A tryptophan sits among leucines, a tyrosine and charged side chains on the helical surface of this target, zinc carboxypeptidase A 1 from Plectus sambesii (the sequence may cover just one domain). Facing it is a minibinder of 64 residues in three helices. Nothing here is measured: the structures are predictions, and the effect of each mutation is inferred from them.

Target sequence: MRWSLVSIIGLFAVAAASEERVRYDGHKVFNVVPKTDVHIQFLNELEELTEFRVDFYIPASVPGRRVHVRLAPKDYVKWVPYMETLGMEVTVLVHNVQE

Starting binder sequence: QESKKEAFSEAFRLFIKIIDNSDGGDDEEEYEEFIRALEKLLSENPDVKAFFEKMEEKIAEKNQ

Backbone model:
């Protein structure tokens, strides 16, 4: 039986749609606490992919150490659900940063 | 194990590129290439594949 990434993408797309209401806010700054090396790997790849669009004020380093990242609504609707589902602690430090 | 960490990093890199490109861009060929690369990587790395299957299960449970 063939592994299908469509199932993963479909589940995240449904979750992202249910969070549509947060798209009305400006940029947010999040405190993220990764718990495992896998979480660190995810955050590092996210930073690399989005470095010109997303500001990591405190980048990922070791499990347990806080991360501070500024995300536009498009990005936090997309990525915060993954962070939370993977088991990272995610809290909002700044709710509305004017662009 | 270095090769295992490299496989996880590459899997996340491809996964993130796929999700980031799902915003309705016109680059369908690149999107399909990322999907094929991820499927190949997962088929070659059972430990990474198992992790992604578990992640999907967690997402399904959390969204109920």
């Amino acid at each position: 039986m063939r592994w299908s990434l469509v199932s993963i993408i479909g589940l995240f797309a449904v979750a992202a749609a249910s969070e549509e209401r947060v798209r009305y806010d400006g940029h947010k700054v999040f405190n993220v606490v990764p718990k495992t090396d896998v979480h660190i790997q995810f955050l590092n790849e996210l930073e690399e992919l989005t470095e010109f669009r997303v500001d990591f004020y405190i980048p990922a380093s070791v499990p347990g150490r806080r991360v501070h990242v500024r995300l536009a609504p498009k990005d936090y609707v997309k990525w915060v659900p993954y962070m939370e589902t993977l088991g990272m602690e995610v809290t909002v430090l700044v709710h509305n940063v004017q662009e | 194990q270095e090769s295992k960490k490299e496989a996880f990093s590459e899997a996340f890199r491809l996964f993130i590129k796929i999700i980031d490109n799902s915003d309705g861009g016109d680059d369908e060929e690149e999107y399909e290439e990322f999907i094929r690369a991820l499927e190949k990587l997962l088929s070659e790395n059972p430990d990474v594949k198992a992790f992604f299957e578990k992640m999907e299960e967690k997402i399904a449970e959390k969204n109920q």

At the outset, the binder's first helix lays Phe12, Ile16 and Ile19 along a strip of the target that includes Val38, Phe42, Leu46, Trp79 and Tyr82. Its third helix covers target Thr85 and Leu86. All mutations are in the binder, and each mutant is compared with the template, the best design so far.

I16K+I19F is computed to be strongly unfavorable, and no reliable bound pose emerges. In the template, Ile16 nestles against target Phe42, Glu45, Leu46, Leu49 and Trp79, while Ile19 meets target Lys78, Trp79 and Tyr82. Lysine may bury a charge in a mostly oily patch, and phenylalanine may crowd the neighboring rings. Either could explain the loss.

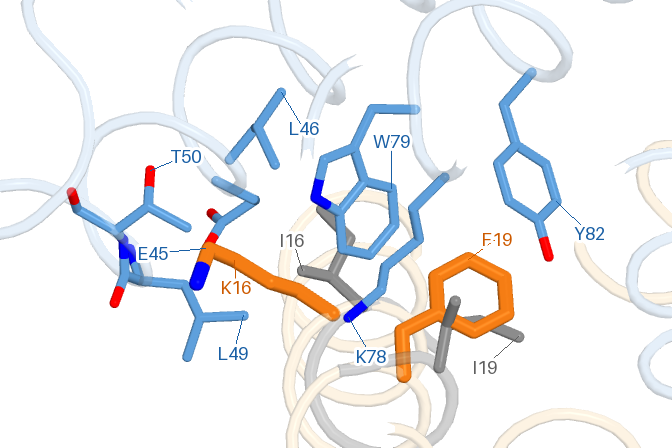
I16K+I19F laid onto the template's pose near target Leu46, Leu49, Trp79 and Tyr82, with old side chains gray, new ones orange and target residues blue. Throughout, dashed lines are the polar contacts of just the one model drawn; some don't hold up in repeat predictions, and the text doesn't count them.

F12L+E53G leaves predicted binding about the same. Leucine in the first helix still reaches target Gln41 and Phe42, though it lets go of Val38. Glycine in the third helix gives up a contact with target Trp3, which seems to matter little.

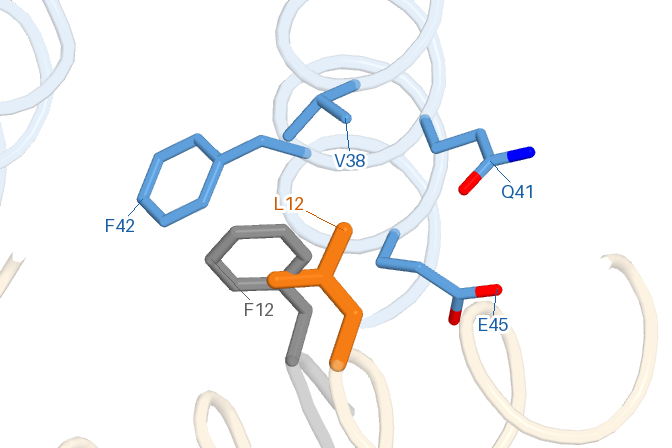
F12L beside target Val38, Gln41, Phe42 and Glu45.

F8M+I19V is expected to enhance affinity greatly. Binder Phe8 only grazed target Gln41, whereas the flexible methionine settles against it. Valine keeps isoleucine's partners, target Lys78, Trp79 and Tyr82, with one carbon fewer. Nearby, binder Ser9 gains a hydrogen bond to target Gln41, and binder Arg13 a salt bridge to target Glu48. The slimmer side chains may let the first helix seat better, though their contributions cannot be separated. This mutant becomes the template.

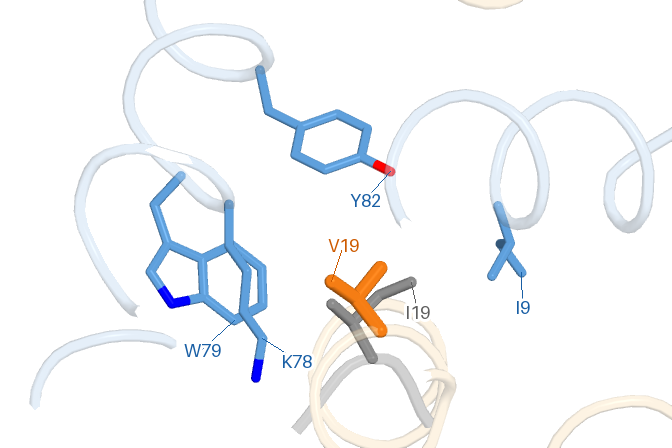
I19V beside target Lys78, Trp79 and Tyr82.

With K5R+M55F, predicted binding is stronger. Arginine preserves the backbone hydrogen bond between binder position 5 and target Gln41. In the third helix, methionine reached only target Leu86, but phenylalanine spans Tyr82, Thr85 and Leu86. A broad ring covering more nonpolar surface is a plausible source of the gain, although it is not tested alone. Both mutations join the template.

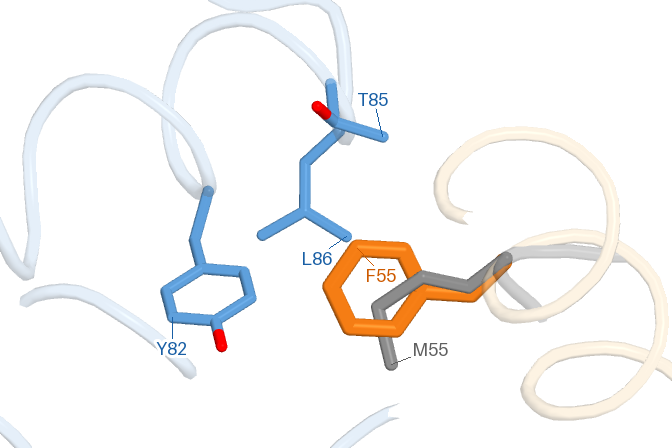
M55F beside target Tyr82, Thr85 and Leu86.

F12Y+L42F is expected to hurt badly. Tyrosine keeps most of the contacts of binder Phe12 but loses target Leu86, while the new phenylalanine in the second helix finds target Trp3. The binder shifts, and its Arg5, Met8 and Ser9 lose their interactions with target Gln41. A hydroxyl is costly to bury without a partner, which could be what unsettles the helix.

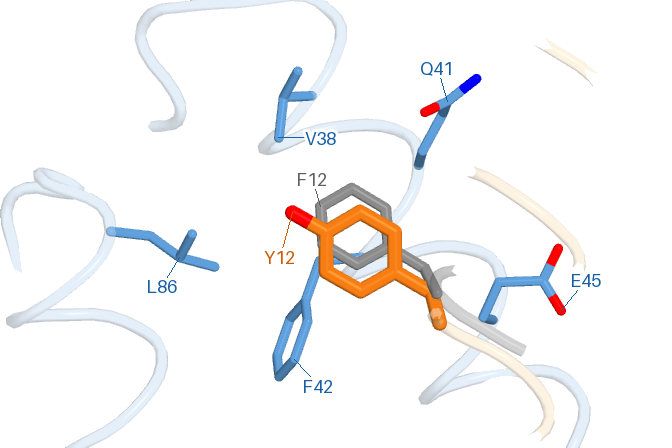
F12Y among target Val38, Gln41, Phe42, Glu45 and Leu86.

For F52R+F55L, predicted binding is far weaker, with no dependable pose. Binder Phe52 hardly reaches the target, just brushing Leu5, so arginine there may instead disturb the binder's own packing. Leucine at 55 also removes the ring that covered target Tyr82, Thr85 and Leu86.

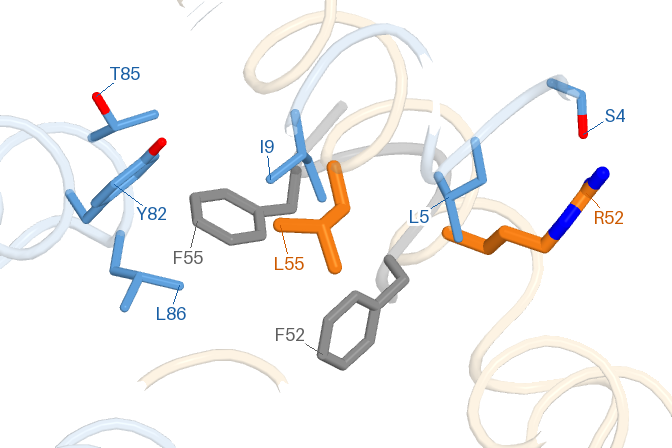
F52R+F55L laid onto the template's pose near target Leu5, Tyr82, Thr85 and Leu86.

D20A+D23E is expected to reduce affinity. Binder Asp20, in the first helix, forms salt bridges with target Arg53 and Lys78, and alanine can make neither. Glutamate in the following loop retains the bridge from position 23 to target Lys78. The missing charge at 20 is therefore the likelier cause, even though its removal ends a close approach to the like-charged target Asp75.

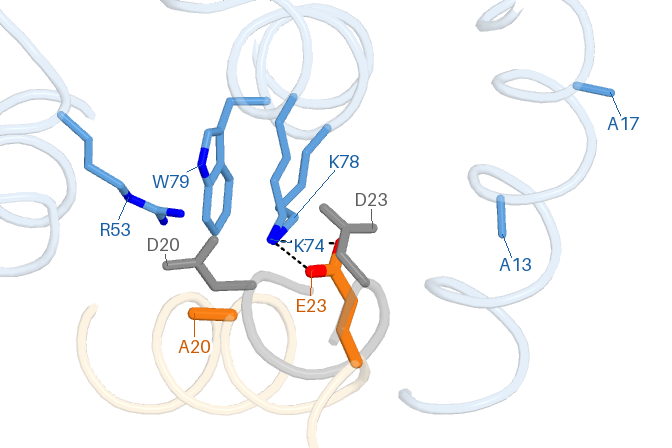
D20A+D23E near target Arg53, Lys74, Lys78 and Trp79.

L38F+E56M is computed to be roughly neutral. Position 38, in the second helix, has no lasting contact with the target as either residue. Methionine in the third helix forfeits glutamate's hydrogen bond to the backbone of target Leu5 and its packing against Leu5 and Ile8, apparently at little cost.

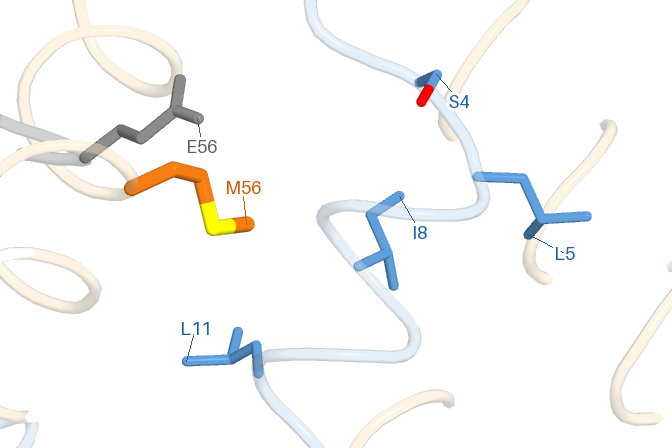
E56M near target Ser4, Leu5, Ile8 and Leu11.

Predicted binding changes little with D20E+E53W. Glutamate reproduces both of aspartate's salt bridges, to target Arg53 and Lys78, suggesting that charge matters more than length here. The tryptophan merely skims target Ser4, so its large surface goes mostly unused.

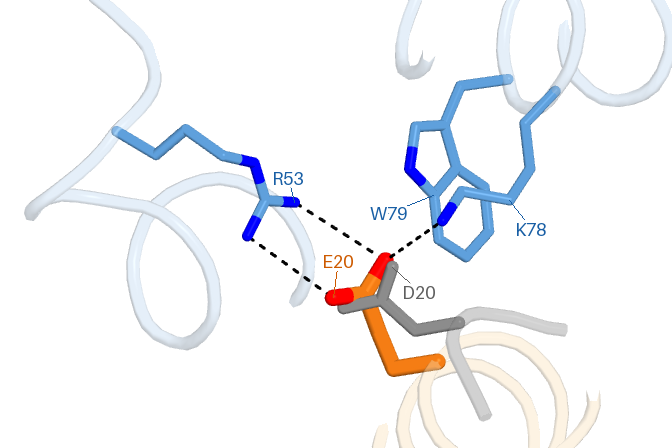
D20E beside target Arg53, Lys78 and Trp79.

I18L+Y31M is expected to neither help nor hurt. Leucine in the first helix grazes target Val6 just as isoleucine did, and position 31 in the second helix has no stable target contact before or after. Neither swap offers the target anything new.

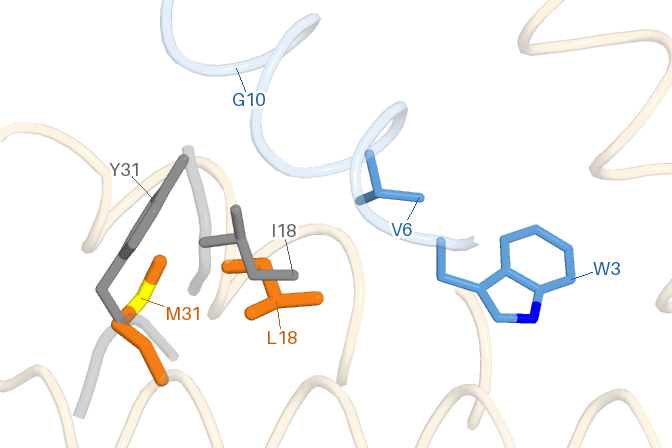
I18L+Y31M near target Trp3, Val6 and Gly10.

E56M+K62R is computed to be favorable. Methionine again gives up the hydrogen bond to target Leu5, but this time rests against Ile8. Near the end of the third helix, arginine trades lysine's hydrogen bond to target Thr85 for packing against Pro81 and Glu84 and a salt bridge with Glu84. Since E56M made no difference alongside L38F, the arginine's long reach to an acid is the more likely explanation. The template takes on both mutations.

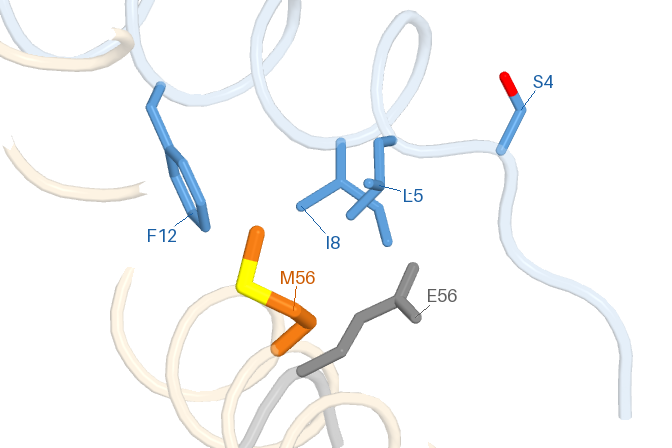
E56M near target Ser4, Leu5, Ile8 and Phe12.

F12L+F34L has no appreciable effect on predicted affinity. Leucine at 12 holds target Gln41 and Phe42 but releases Val38 and Leu86. Binder Met8 picks up target Val38 and binder Arg5 pairs with target Asp37, perhaps making up the difference. Position 34, in the second helix, stays clear of the target.

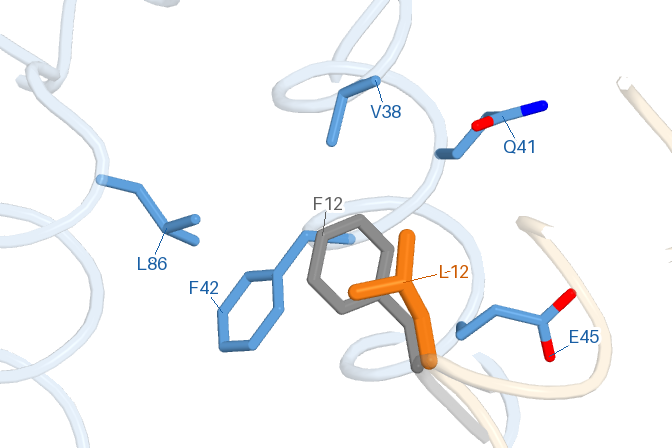
F12L among target Val38, Gln41, Phe42, Glu45 and Leu86.

F12A+N63P is computed to be highly unfavorable. Alanine loses all the packing of binder Phe12 and only brushes target Glu45, while binder Arg5 and Met8 lose their hold on target Gln41. A methyl group is probably too small for this space. Proline also drops asparagine's contact with target Ala15 and may distort the end of the third helix.

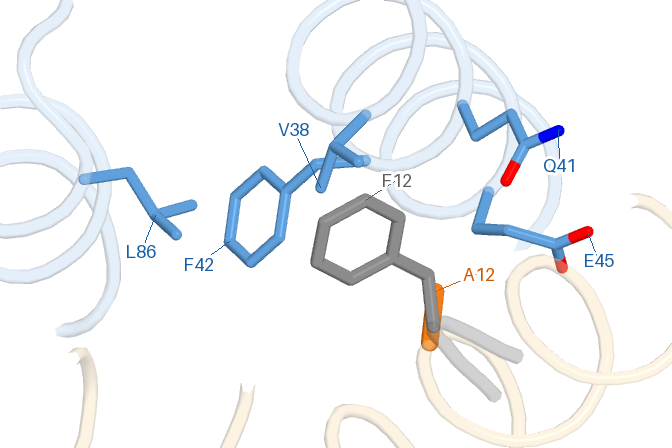
F12A among target Val38, Gln41, Phe42, Glu45 and Leu86.

F51R+I59Q is expected to reduce affinity sharply, and the complex has no trustworthy pose. Both residues lie in the third helix, where Phe51 covered target Val38 and Leu86, and Ile59 lay against the target's Phe12, Tyr82 and Thr85. Charged and polar replacements would have to shed water against these largely nonpolar partners with little in return.

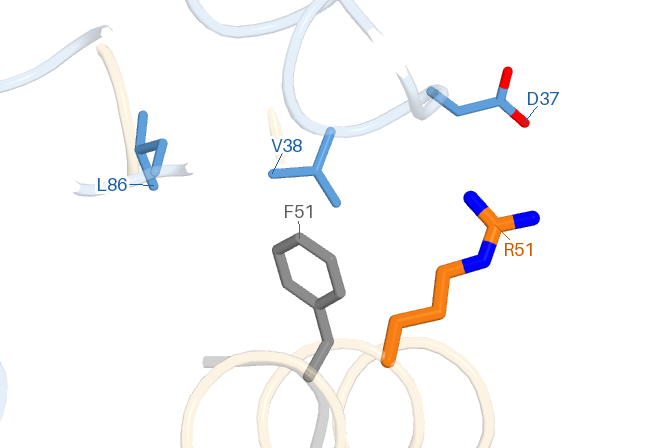
F51R near target Asp37, Val38 and Leu86.

With F12L+K17Q, predicted binding is essentially unchanged. Leucine once more keeps target Gln41 and Phe42, and binder Met8 again takes up target Val38. Further along the first helix, glutamine leans on target Leu49 as lysine did, so that contact seems not to need a charge.

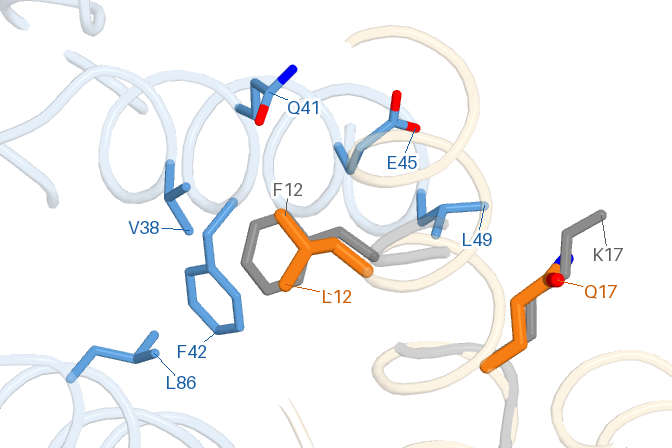
F12L+K17Q near target Val38, Gln41, Phe42 and Leu49.

F12G+I18V is expected to hurt. Glycine leaves only faint contact with target Phe42 and Tyr82, and valine loosens isoleucine's contact with target Ile9. The binder moves, bringing its Met8 onto target Val38 and Leu86. That may partly fill the vacancy, but it accompanies the loss of the salt bridge from binder Arg13 to target Glu45.

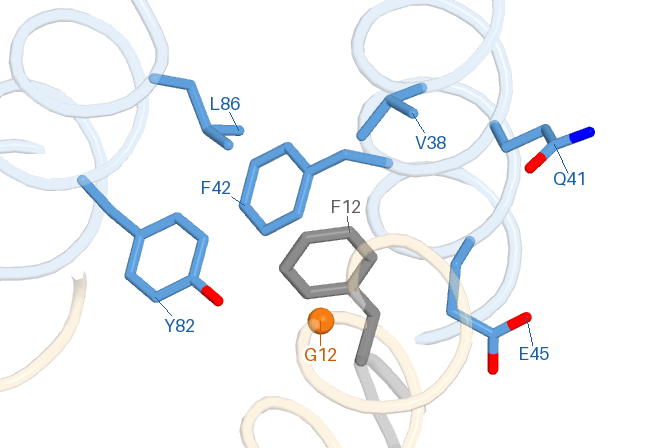
F12G among target Val38, Gln41, Phe42, Tyr82 and Leu86.

For F12Y+N63S, predicted binding is much weaker. The contacts do little to explain this: tyrosine keeps all of phenylalanine's partners, serine loses target Ala15, and binder Arg62 slips off target Pro81. Both mutants with tyrosine at 12 fare badly, which hints at an unwelcome hydroxyl, but each carries a second mutation.

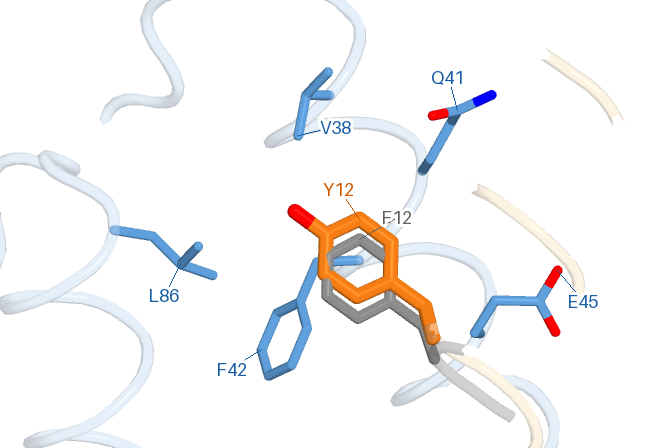
F12Y surrounded by target Val38, Gln41, Phe42, Glu45 and Leu86.

K58N+I59W is computed to be about neutral. In the third helix, asparagine grazes target Thr85 as lysine did, while tryptophan keeps target Tyr82 and Thr85 but loses the target's Phe12. The pose shifts, and binder Arg62 leaves target Pro81 and hydrogen bonds to Thr85. The extra bulk appears to be accommodated without benefit.

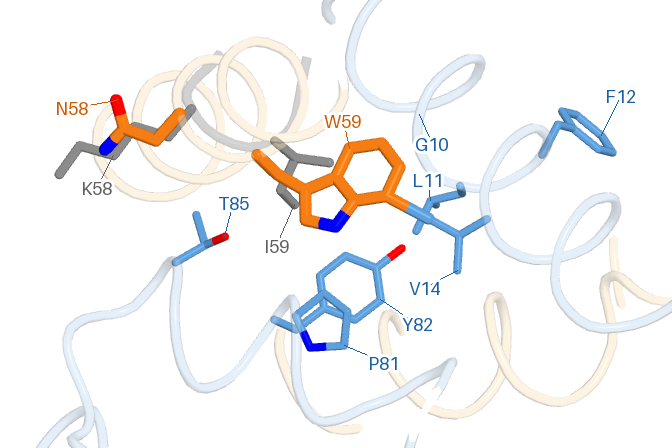
K58N+I59W near target Phe12, Pro81, Tyr82 and Thr85.

The best design overall carries K5R+F8M+I19V+M55F+E56M+K62R. Its predicted binding is far stronger than that of the starting binder, and its interface is modelled with confidence.

Final binder sequence: QESKREAMSEAFRLFIKIVDNSDGGDDEEEYEEFIRALEKLLSENPDVKAFFEKFMEKIAERNQ

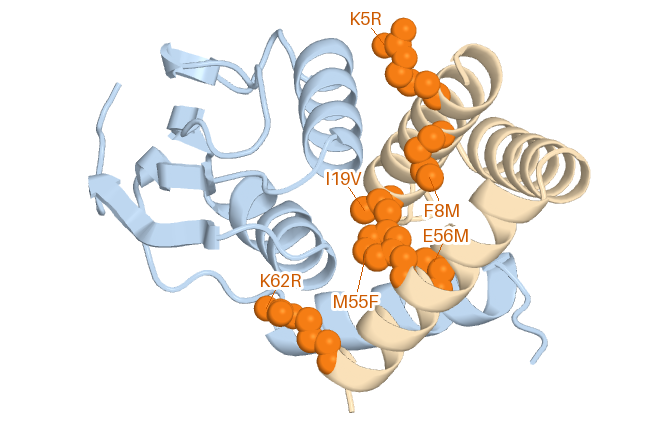
The final complex, with the target pale blue, the binder pale orange and the side chains that differ from the start as orange spheres.

For this target, the predictions favor two helices with nonpolar faces and charged edges. On the binder's first helix, position 12 suits phenylalanine or leucine against target Phe42, Ile16 covers the patch from Phe42 to Trp79, and a compact valine at 19 fits beside Trp79 and Tyr82. Binder Met8 and Ser9 engage target Gln41. On the third helix, phenylalanines at 51 and 55 and a hydrophobic residue at 59 cover target Val38, Tyr82, Thr85 and Leu86.

At the edges, the predictions favor an acid at binder position 20 for target Arg53 and Lys78, arginine at 13 for target Glu45 and Glu48, and arginine at 62 for target Glu84. They argue against tyrosine or a tiny residue at binder position 12, charges at 16, 51 or 52, and loss of the acid at 20, while bulk added where the binder scarcely meets the target brings no gain. Because the mutations come in pairs, these preferences are inferences, best supported where several mutants agree.